# Reading a Nanobody Interface on an HU Family DNA-Binding Protein

The target is an HU family DNA-binding protein from Neisseriales, shown here as a sequence that may be one domain of it. HU proteins are small bacterial proteins that help package DNA. The binder is a nanobody, numbered sequentially along the chain shown.

The starting nanobody covers a patch built from the end of a target helix (Arg41 to Ala44), the loop after it (Gly45 to Asp47) and neighboring strands (Lys55 to Lys61, and Lys80 to Asp84). The patch is rich in lysine, with acidic spots at Glu46, Asp47 and Asp84 and a greasy one at Val58. The binder meets it with three loops: CDR1 and CDR2 lie over the helix end and nearby strands, while CDR3 reaches the strands and Asp47.

Target: MTKQDLIERITETMKIRYDRAVSKADVSALLDALGDVTTDRLKAGEDVPLPGIGKLVVKAKAARTGRNPKTGETIQIPAKHVPDFTPAKALKDAVA

Starting binder: QVQLQESGGGLVQSGGSLRLSCAASRNIYDFVRMGWYRQAPGNQRELVASISFVDVTEYVDSVKGRFTISRDIAENTVYLQMNSLNPEDTAVYYCKGTLSEDDDRNDYWGKGTQVTVSS

Everything below, structures and outcomes alike, is computed by a prediction model rather than measured, and real binding may differ. Each variant is compared with the parent, the best design so far.

## Tyrosine 29 to phenylalanine

Tyrosine 29 to phenylalanine, in CDR1: keep or toss, binding-wise?

Result: Keep; predicted binding improves, and this variant becomes the parent.

In the starting design, the binder's Tyr29 rests against target Ala79, Lys80 and His81, with hydrogen bonds to His81 from both its backbone and its side chain. Phe29 keeps the packing and the backbone bond but gives up the side-chain one. The likely lesson is that the aromatic ring matters here more than the hydroxyl.

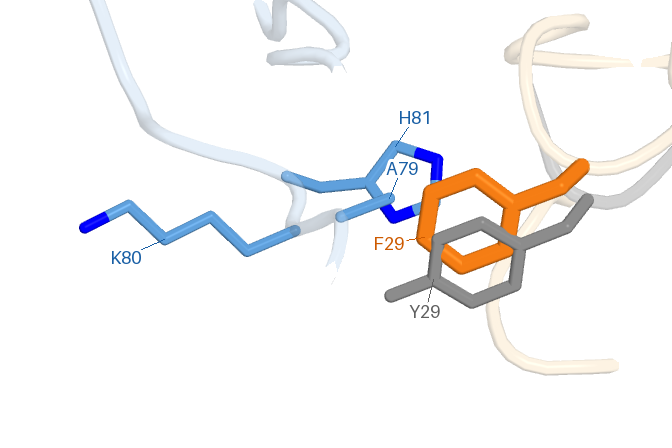
Close-up of tyrosine 29 to phenylalanine, with the old side chain gray, the new one orange and target residues Ala79, Lys80 and His81 blue. The close-ups each come from a single predicted structure, whose polar contacts are dashed; the text counts only contacts that most of the models share.

## Phenylalanine 29 to aspartate, with phenylalanine 53 to isoleucine

Do these two replacements, one in CDR1 and one in CDR2, improve binding, or are they a liability?

Result: They're a liability; predicted binding is far worse, and the parent stays.

In the parent, Phe29 covers Ala79, Lys80 and His81, while Phe53 sits among Leu42, Lys43, Gly45, Val58 and His81 of the target. The variant yields no placement reliable enough to read new contacts from. Both replacements remove an aromatic ring, which probably costs packing, but the pair can't be separated.

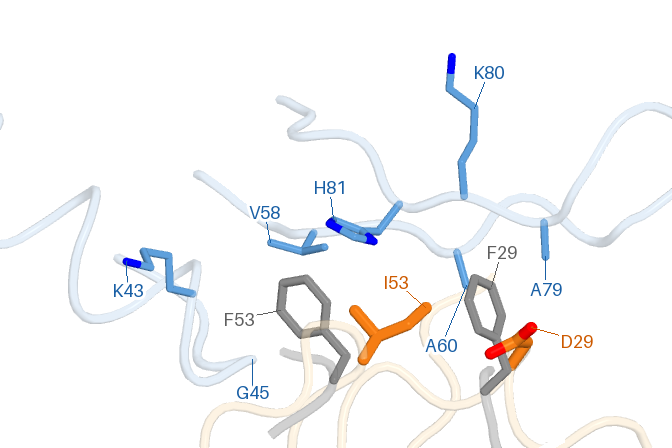
Close-up of phenylalanine 29 to aspartate and phenylalanine 53 to isoleucine, with target residues Lys43, Gly45, Val58, Ala60, Ala79, Lys80 and His81.

## Arginine 33 to lysine, with valine 54 to leucine

Can you please tell me, is this variant, changed in CDR1 and CDR2, better, worse, or the same as the parent for binding the target?

Result: Better, by prediction; it becomes the parent.

Arg33 hydrogen-bonds through its side chain to the backbone of target Ala44. Lys33 instead packs on Gly45 and forms a salt bridge with Glu46. Residue 54 lies against target Lys43 both before and after. The new charge pairing plausibly helps, though the replacements came together and neither can claim the gain.

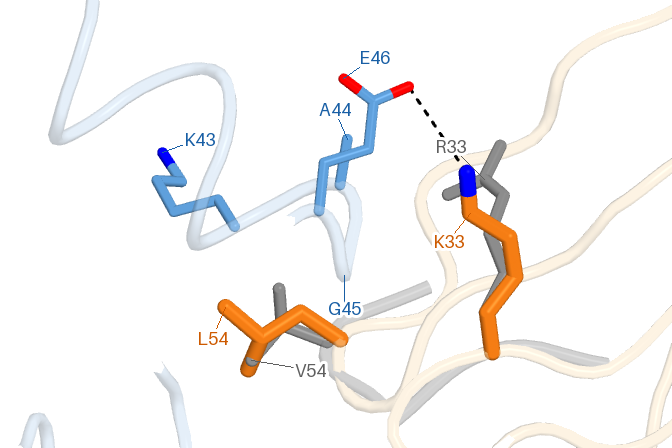
Close-up of arginine 33 to lysine and valine 54 to leucine, with target residues Lys43, Ala44, Gly45 and Glu46.

## Serine 52 to methionine, with glutamate 58 to leucine

True or false: with these two CDR2 replacements, the binder no longer binds the target as well as the parent.

Result: True; it is expected to bind far less well, and the parent stays.

In the parent, Ser52 packs on target Ala44 and its side chain hydrogen-bonds to the backbone of Lys43. Glu58 forms a salt bridge with Arg41, despite having like-charged Glu46 nearby. No trustworthy pose emerges for the variant. Two polar residues become greasy ones that cannot replace those interactions, a probable reason for the loss, with the shares unknown.

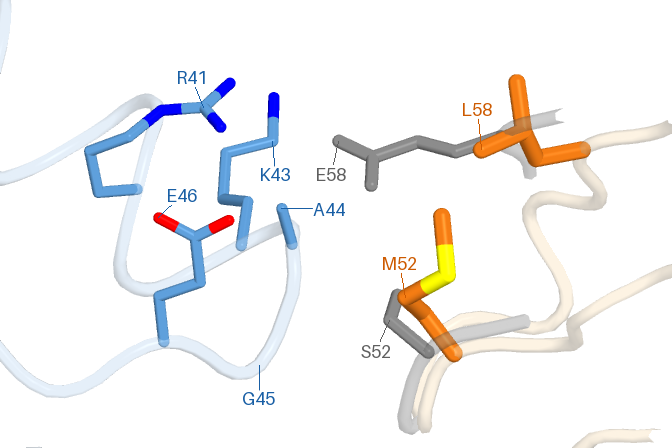
Close-up of serine 52 to methionine and glutamate 58 to leucine, with target residues Arg41, Lys43, Ala44, Gly45 and Glu46.

## Serine 100 to threonine

Might this CDR3 variant be expected to bind the target more poorly?

Result: No; predicted binding is about the same, and the parent stays.

The side chain of Ser100 hydrogen-bonds to the backbone of target Val58. Thr100 loses that bond but packs on Val57 and Lys59. The new packing may roughly offset the missing bond; threonine is only slightly larger than serine.

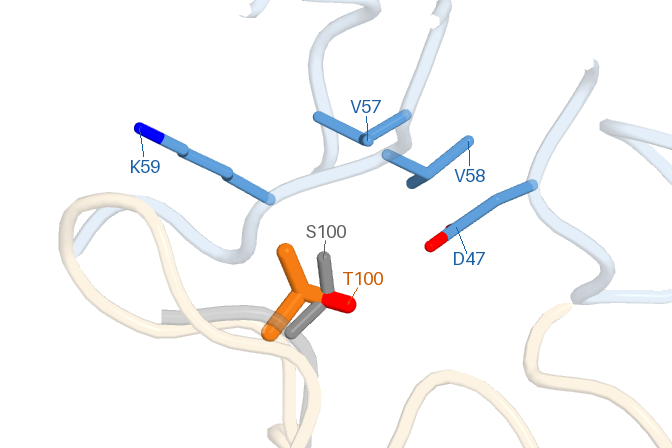
Close-up of serine 100 to threonine, with target residues Asp47, Val57, Val58 and Lys59.

## Leucine 54 to methionine, with glutamate 101 to arginine

Leucine 54 to methionine in CDR2 plus glutamate 101 to arginine in CDR3: keep or toss?

Result: Keep; binding is predicted to improve, and this variant becomes the parent.

Met54 packs on target Lys43 just as Leu54 did. Glu101 had no steady partner, and Arg101 only grazes Lys59, Ala60 and Ala62. Elsewhere, binder Asp102 gains a salt bridge with Lys61, Phe29 reaches Ala60, and Ser100 pairs backbone to backbone with Ala60. The direct contacts of the two new residues don't explain the gain, nor show which one matters.

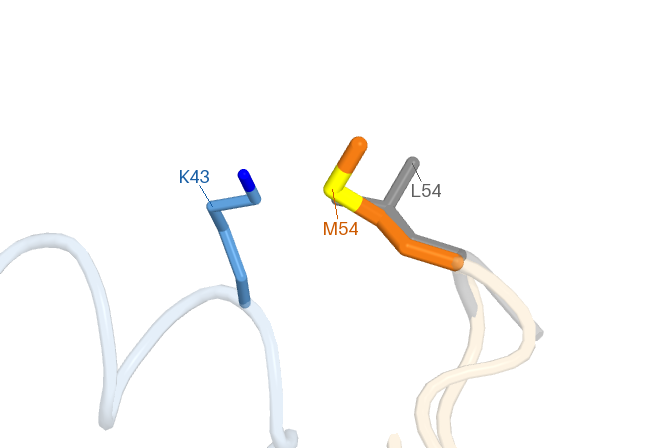
Close-up of leucine 54 to methionine, with target residue Lys43.

## Phenylalanine 29 to isoleucine

Does this CDR1 replacement improve binding, or is it a liability?

Result: It's a liability; predicted binding is worse, and the parent stays.

Phe29 now packs on target Ala60, Ala79, Lys80 and His81. Ile29 keeps the backbone hydrogen bond to His81 but loses all that packing. Since this is a lone replacement, the comparison is clean: a greasy side chain alone seems not to suffice, probably because isoleucine lacks the broad aromatic ring.

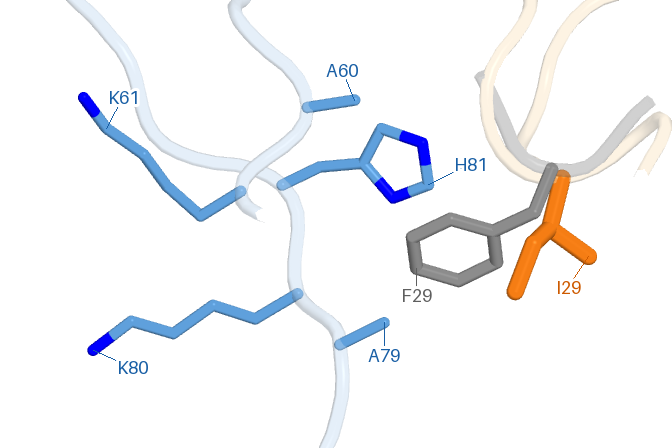
Close-up of phenylalanine 29 to isoleucine, with target residues Ala60, Lys61, Ala79, Lys80 and His81.

## Methionine 54 to arginine

Can you please tell me, is this CDR2 variant better, worse, or the same as the parent?

Result: About the same, by prediction; the parent stays.

Met54 packs on target Lys43, and so does Arg54, although it brings a positive charge close to another one. The retained packing may make up for that repulsion.

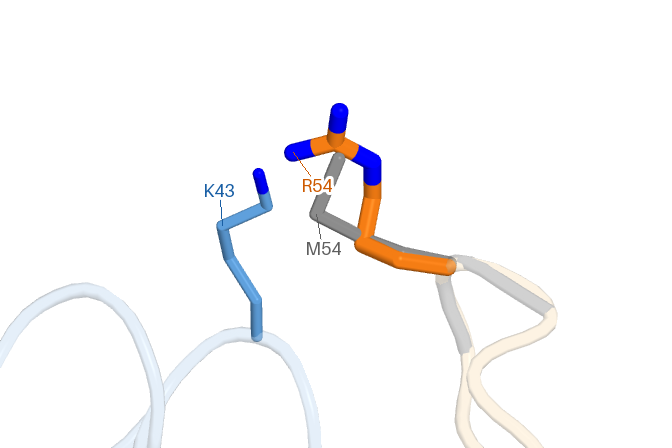
Close-up of methionine 54 to arginine, with target residue Lys43.

## Lysine 33 to tyrosine, with serine 100 to alanine

True or false: with these replacements in CDR1 and CDR3, the binder no longer binds the target as well as the parent.

Result: True; it is predicted to bind less well, and the parent stays.

Lys33 holds a salt bridge with target Glu46, whereas Tyr33 makes only slight contact with Ala44 and Gly45. Ala100 keeps the backbone pairing with Ala60 but loses the side-chain hydrogen bond to the backbone of Val58. Both lost interactions are polar and could contribute; the variant doesn't separate them.

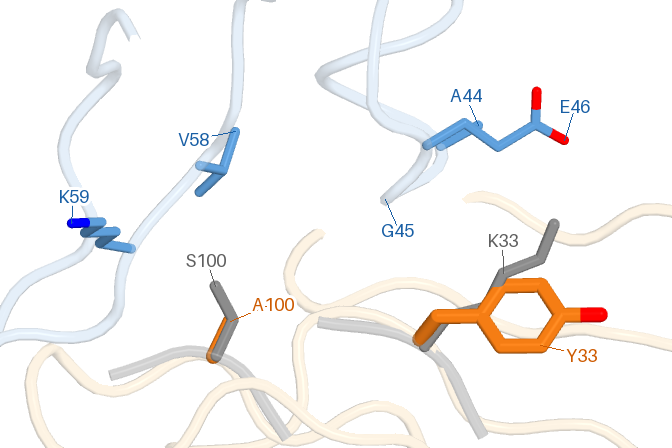
Close-up of lysine 33 to tyrosine and serine 100 to alanine, with target residues Ala44, Gly45, Glu46, Val58 and Lys59.

## Serine 100 to glycine, with arginine 101 to tyrosine

Might this doubly changed CDR3 be expected to bind the target more poorly?

Result: Yes, poorer binding is expected; the parent stays.

Gly100 has no side chain to bond with the backbone of target Val58, though its own backbone still pairs with Ala60. Tyr101 packs on Ala60, more firmly than Arg101 did. Even so, Asp102 loses its salt bridge with Lys61, and Phe29 its contact with Ala60. The lost polar interactions may outweigh the new packing, but the two replacements remain entangled.

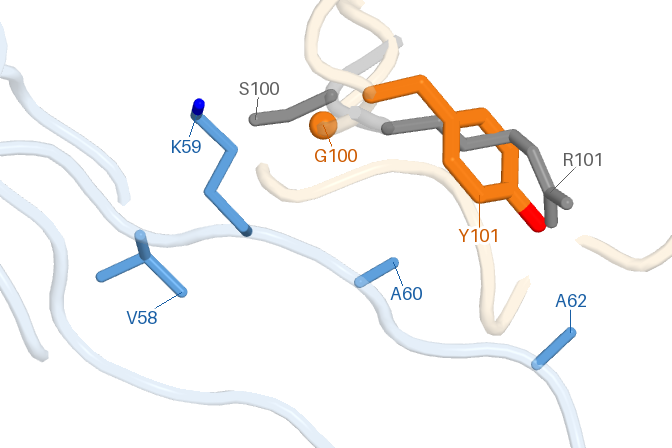
Close-up of serine 100 to glycine and arginine 101 to tyrosine, with target residues Val58, Lys59, Ala60 and Ala62.

## Aspartate 102 to proline

Aspartate 102 to proline, in CDR3: keep or toss?

Result: Toss; binding is predicted to worsen, and the parent stays.

Asp102 forms a salt bridge with target Lys61, with like-charged Asp84 close by. Pro102 packs on Lys59 and gains a backbone hydrogen bond to Thr86, but has no charge to offer Lys61. Nearby, Ser100 gives up both its bonds, to Val58 and Ala60, for one to Asp47. Losing the charge pairing is a likely part of the cost.

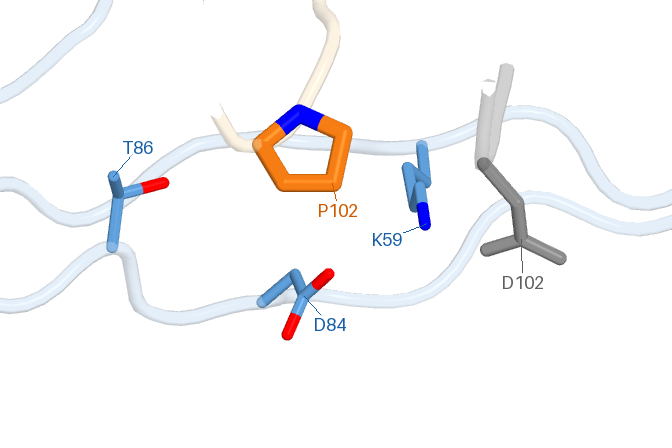
Close-up of aspartate 102 to proline, the old binder laid onto the new pose, with target residues Lys59, Asp84 and Thr86.

## Phenylalanine 29 to isoleucine, with phenylalanine 53 to tyrosine

Do these replacements in CDR1 and CDR2 improve binding, or are they a liability?

Result: They're a liability; predicted binding is worse, and the parent stays.

Ile29 again keeps only its backbone bond to target His81. Tyr53 still packs on Lys43, Val58 and His81, missing only Gly45. Isoleucine 29 already fares worse alone, so it probably accounts for at least part of this loss; what tyrosine 53 adds is unclear.

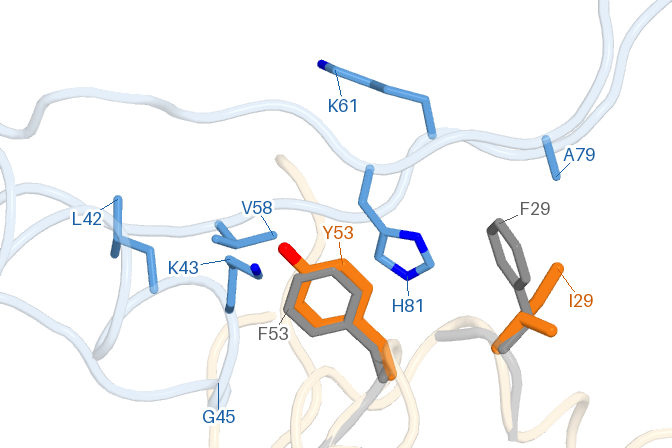
Close-up of phenylalanine 29 to isoleucine and phenylalanine 53 to tyrosine, with target residues Leu42, Lys43, Gly45, Val58, Lys61, Ala79 and His81.

## Serine 100 to tryptophan

Can you please tell me, is this CDR3 variant better, worse, or the same as the parent?

Result: Worse, by prediction; the parent stays.

Trp100 packs on target Asp47, Lys55, Val57 and Lys59, yet both of Ser100's hydrogen bonds, to Val58 and Ala60, disappear. So does the salt bridge between Asp102 and Lys61. More surface contact is not automatically better: the much larger side chain probably disturbs its neighbors.

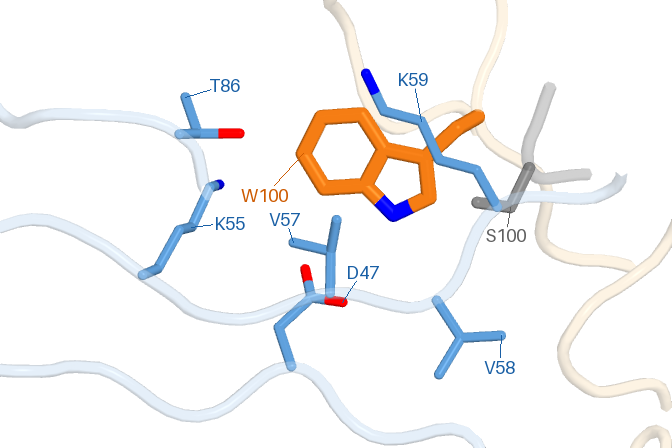
Close-up of serine 100 to tryptophan, with target residues Asp47, Lys55, Val57, Val58, Lys59 and Thr86.

## Aspartate 30 to glutamine, with arginine 105 to asparagine

True or false: with these replacements in CDR1 and CDR3, the binder no longer binds the target as well as the parent.

Result: True; weaker binding is predicted, and the parent stays.

Asp30 packs on target Ala60, which Gln30 merely brushes. Arg105 does more: a salt bridge with Asp47, packing on Val57 and a side-chain hydrogen bond to the backbone of Val58, all near like-charged Lys55. Asn105 holds none of these. Being shorter and uncharged, asparagine is the likelier source of trouble, though the pair leaves room for doubt.

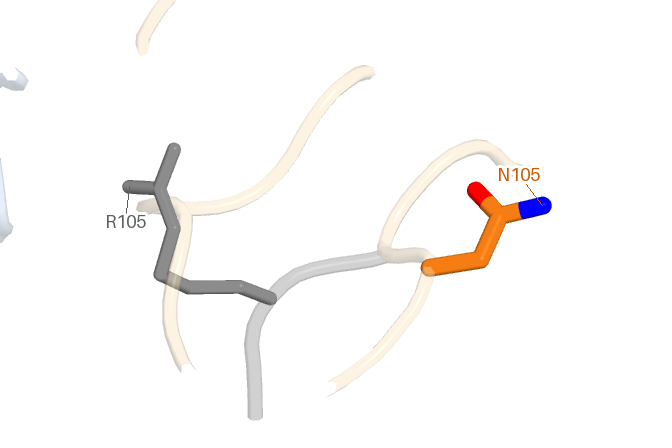
Close-up of arginine 105 to asparagine, the old binder laid onto the new pose, with no target residue close enough to be drawn.

## Glutamate 58 to aspartate, with aspartate 102 to threonine

Might this variant, changed in CDR2 and CDR3, be expected to bind the target more poorly?

Result: Yes, poorer binding is expected; the parent stays.

Asp58 keeps the negative charge of Glu58 but loses the salt bridge with target Arg41, plausibly because its side chain is shorter. Thr102 gains a backbone hydrogen bond to Lys59 but cannot replace the salt bridge with Lys61. Two charge pairings vanish at once, so the blame can't be divided.

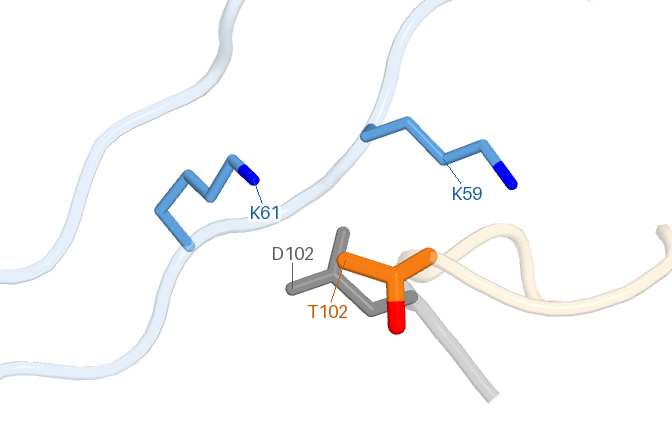
Close-up of aspartate 102 to threonine, with target residues Lys59 and Lys61.

## Methionine 54 to valine, with arginine 105 to tryptophan

Methionine 54 to valine in CDR2 plus arginine 105 to tryptophan in CDR3: keep or toss?

Result: Toss; predicted binding is far worse, and the parent stays.

Val54 still packs on target Lys43. Trp105 only skims Asp47, losing the salt bridge there along with the contacts to Val57 and Val58. Tryptophan has no positive charge for Asp47, which makes position 105 the likelier culprit, though not a proven one.

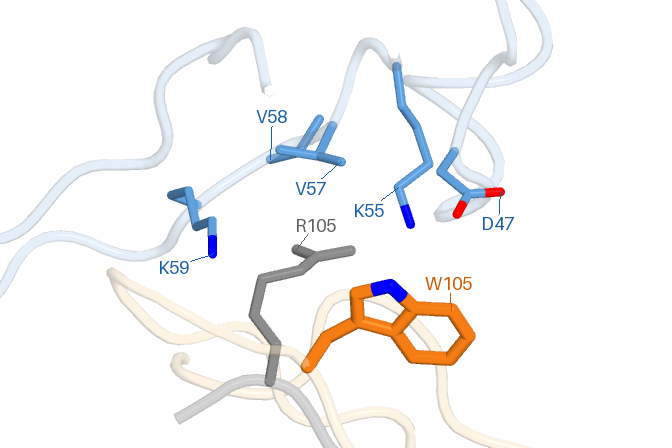
Close-up of arginine 105 to tryptophan, with target residues Asp47, Lys55, Val57, Val58 and Lys59.

## Phenylalanine 53 to leucine, with serine 100 to threonine

Do these replacements in CDR2 and CDR3 improve binding, or are they a liability?

Result: They're a liability; predicted binding is far worse, and the parent stays.

Leu53 still packs on target Val58 and His81 but leaves Lys43 and Gly45. Thr100 loses both hydrogen bonds of Ser100 and touches its surroundings only lightly. Threonine 100 was neutral alone in an earlier parent, so the smaller, non-aromatic leucine is a reasonable suspect, but the two may also act together.

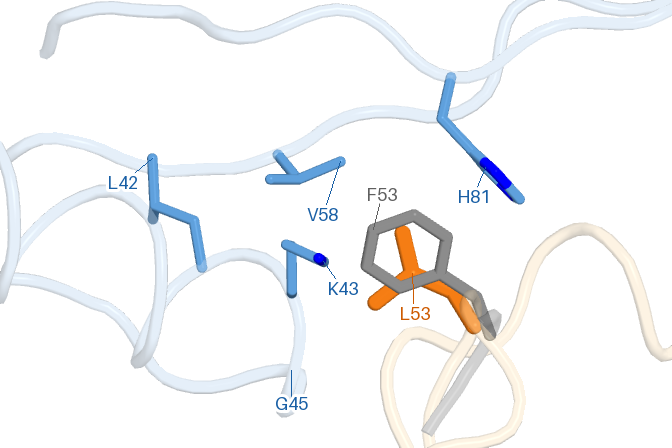
Close-up of phenylalanine 53 to leucine, with target residues Leu42, Lys43, Gly45, Val58 and His81.

## Serine 52 to asparagine, with aspartate 102 to glutamate

Can you please tell me, is this variant, changed in CDR2 and CDR3, better, worse, or the same as the parent?

Result: Far worse, by prediction; the parent stays.

At stake are Ser52's contacts with target Lys43 and Ala44, and Asp102's salt bridge with Lys61. The model offers no dependable pose, so the contacts cannot explain the result. Glutamate even keeps the negative charge, a reminder that conservative replacements can fare badly too.

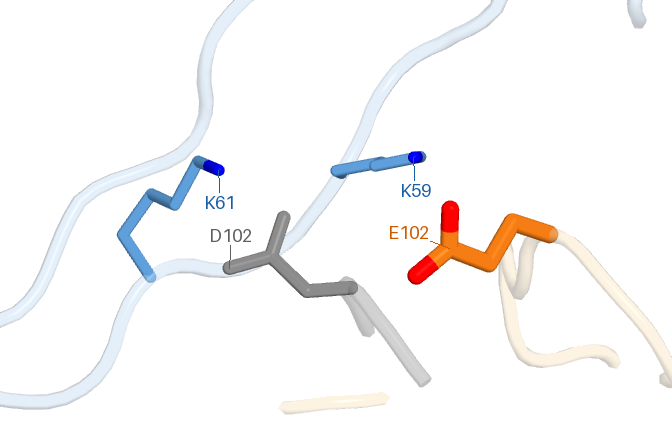
Close-up of aspartate 102 to glutamate, the variant laid onto the earlier design's pose, with target residues Lys59 and Lys61.

## The final design

The overall best is the variant that brought in methionine 54 and arginine 101. Relative to the start it carries phenylalanine 29, lysine 33, methionine 54 and arginine 101. It is predicted to bind far better than the starting design, with moderate confidence in its interface.

Final binder: QVQLQESGGGLVQSGGSLRLSCAASRNIFDFVKMGWYRQAPGNQRELVASISFMDVTEYVDSVKGRFTISRDIAENTVYLQMNSLNPEDTAVYYCKGTLSRDDDRNDYWGKGTQVTVSS

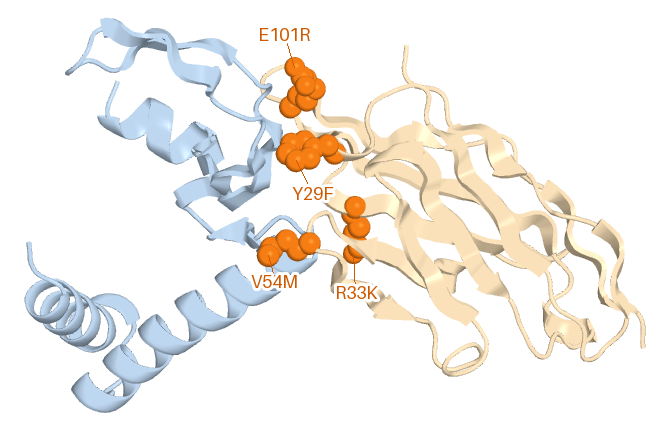
The whole final complex, target pale blue and binder pale orange, with the side chains that differ from the start as orange spheres.

## What this target wants from a binder

The predictions favor an aromatic, hydroxyl-free side chain at position 29, against target Ala60, Ala79, Lys80 and His81. This is the best-supported lesson: phenylalanine beats tyrosine, and isoleucine alone does worse. Phenylalanine also looks best at 53, over Lys43, Gly45, Val58 and His81, though every alternative there was tried alongside another replacement.

At 100, they favor a small side chain that can hydrogen-bond. Threonine alone is neutral and tryptophan alone is worse; alanine and glycine appear only in losing pairs.

Charges should match the target's. Aspartate at 102 suits Lys61, and proline alone is worse there. Lysine at 33 facing Glu46, glutamate at 58 facing Arg41 and arginine at 105 facing Asp47 all look valuable, but the evidence comes from paired replacements. The same caution applies to keeping serine at 52, beside Lys43 and Ala44.

Position 54 is more forgiving: methionine and arginine perform alike against Lys43. Arginine at 101 arrived with an improvement, but its own contribution is unresolved.

What to avoid, then, is trading the aromatic rings for smaller side chains, putting bulk at 100, or giving up charge pairings for new packing.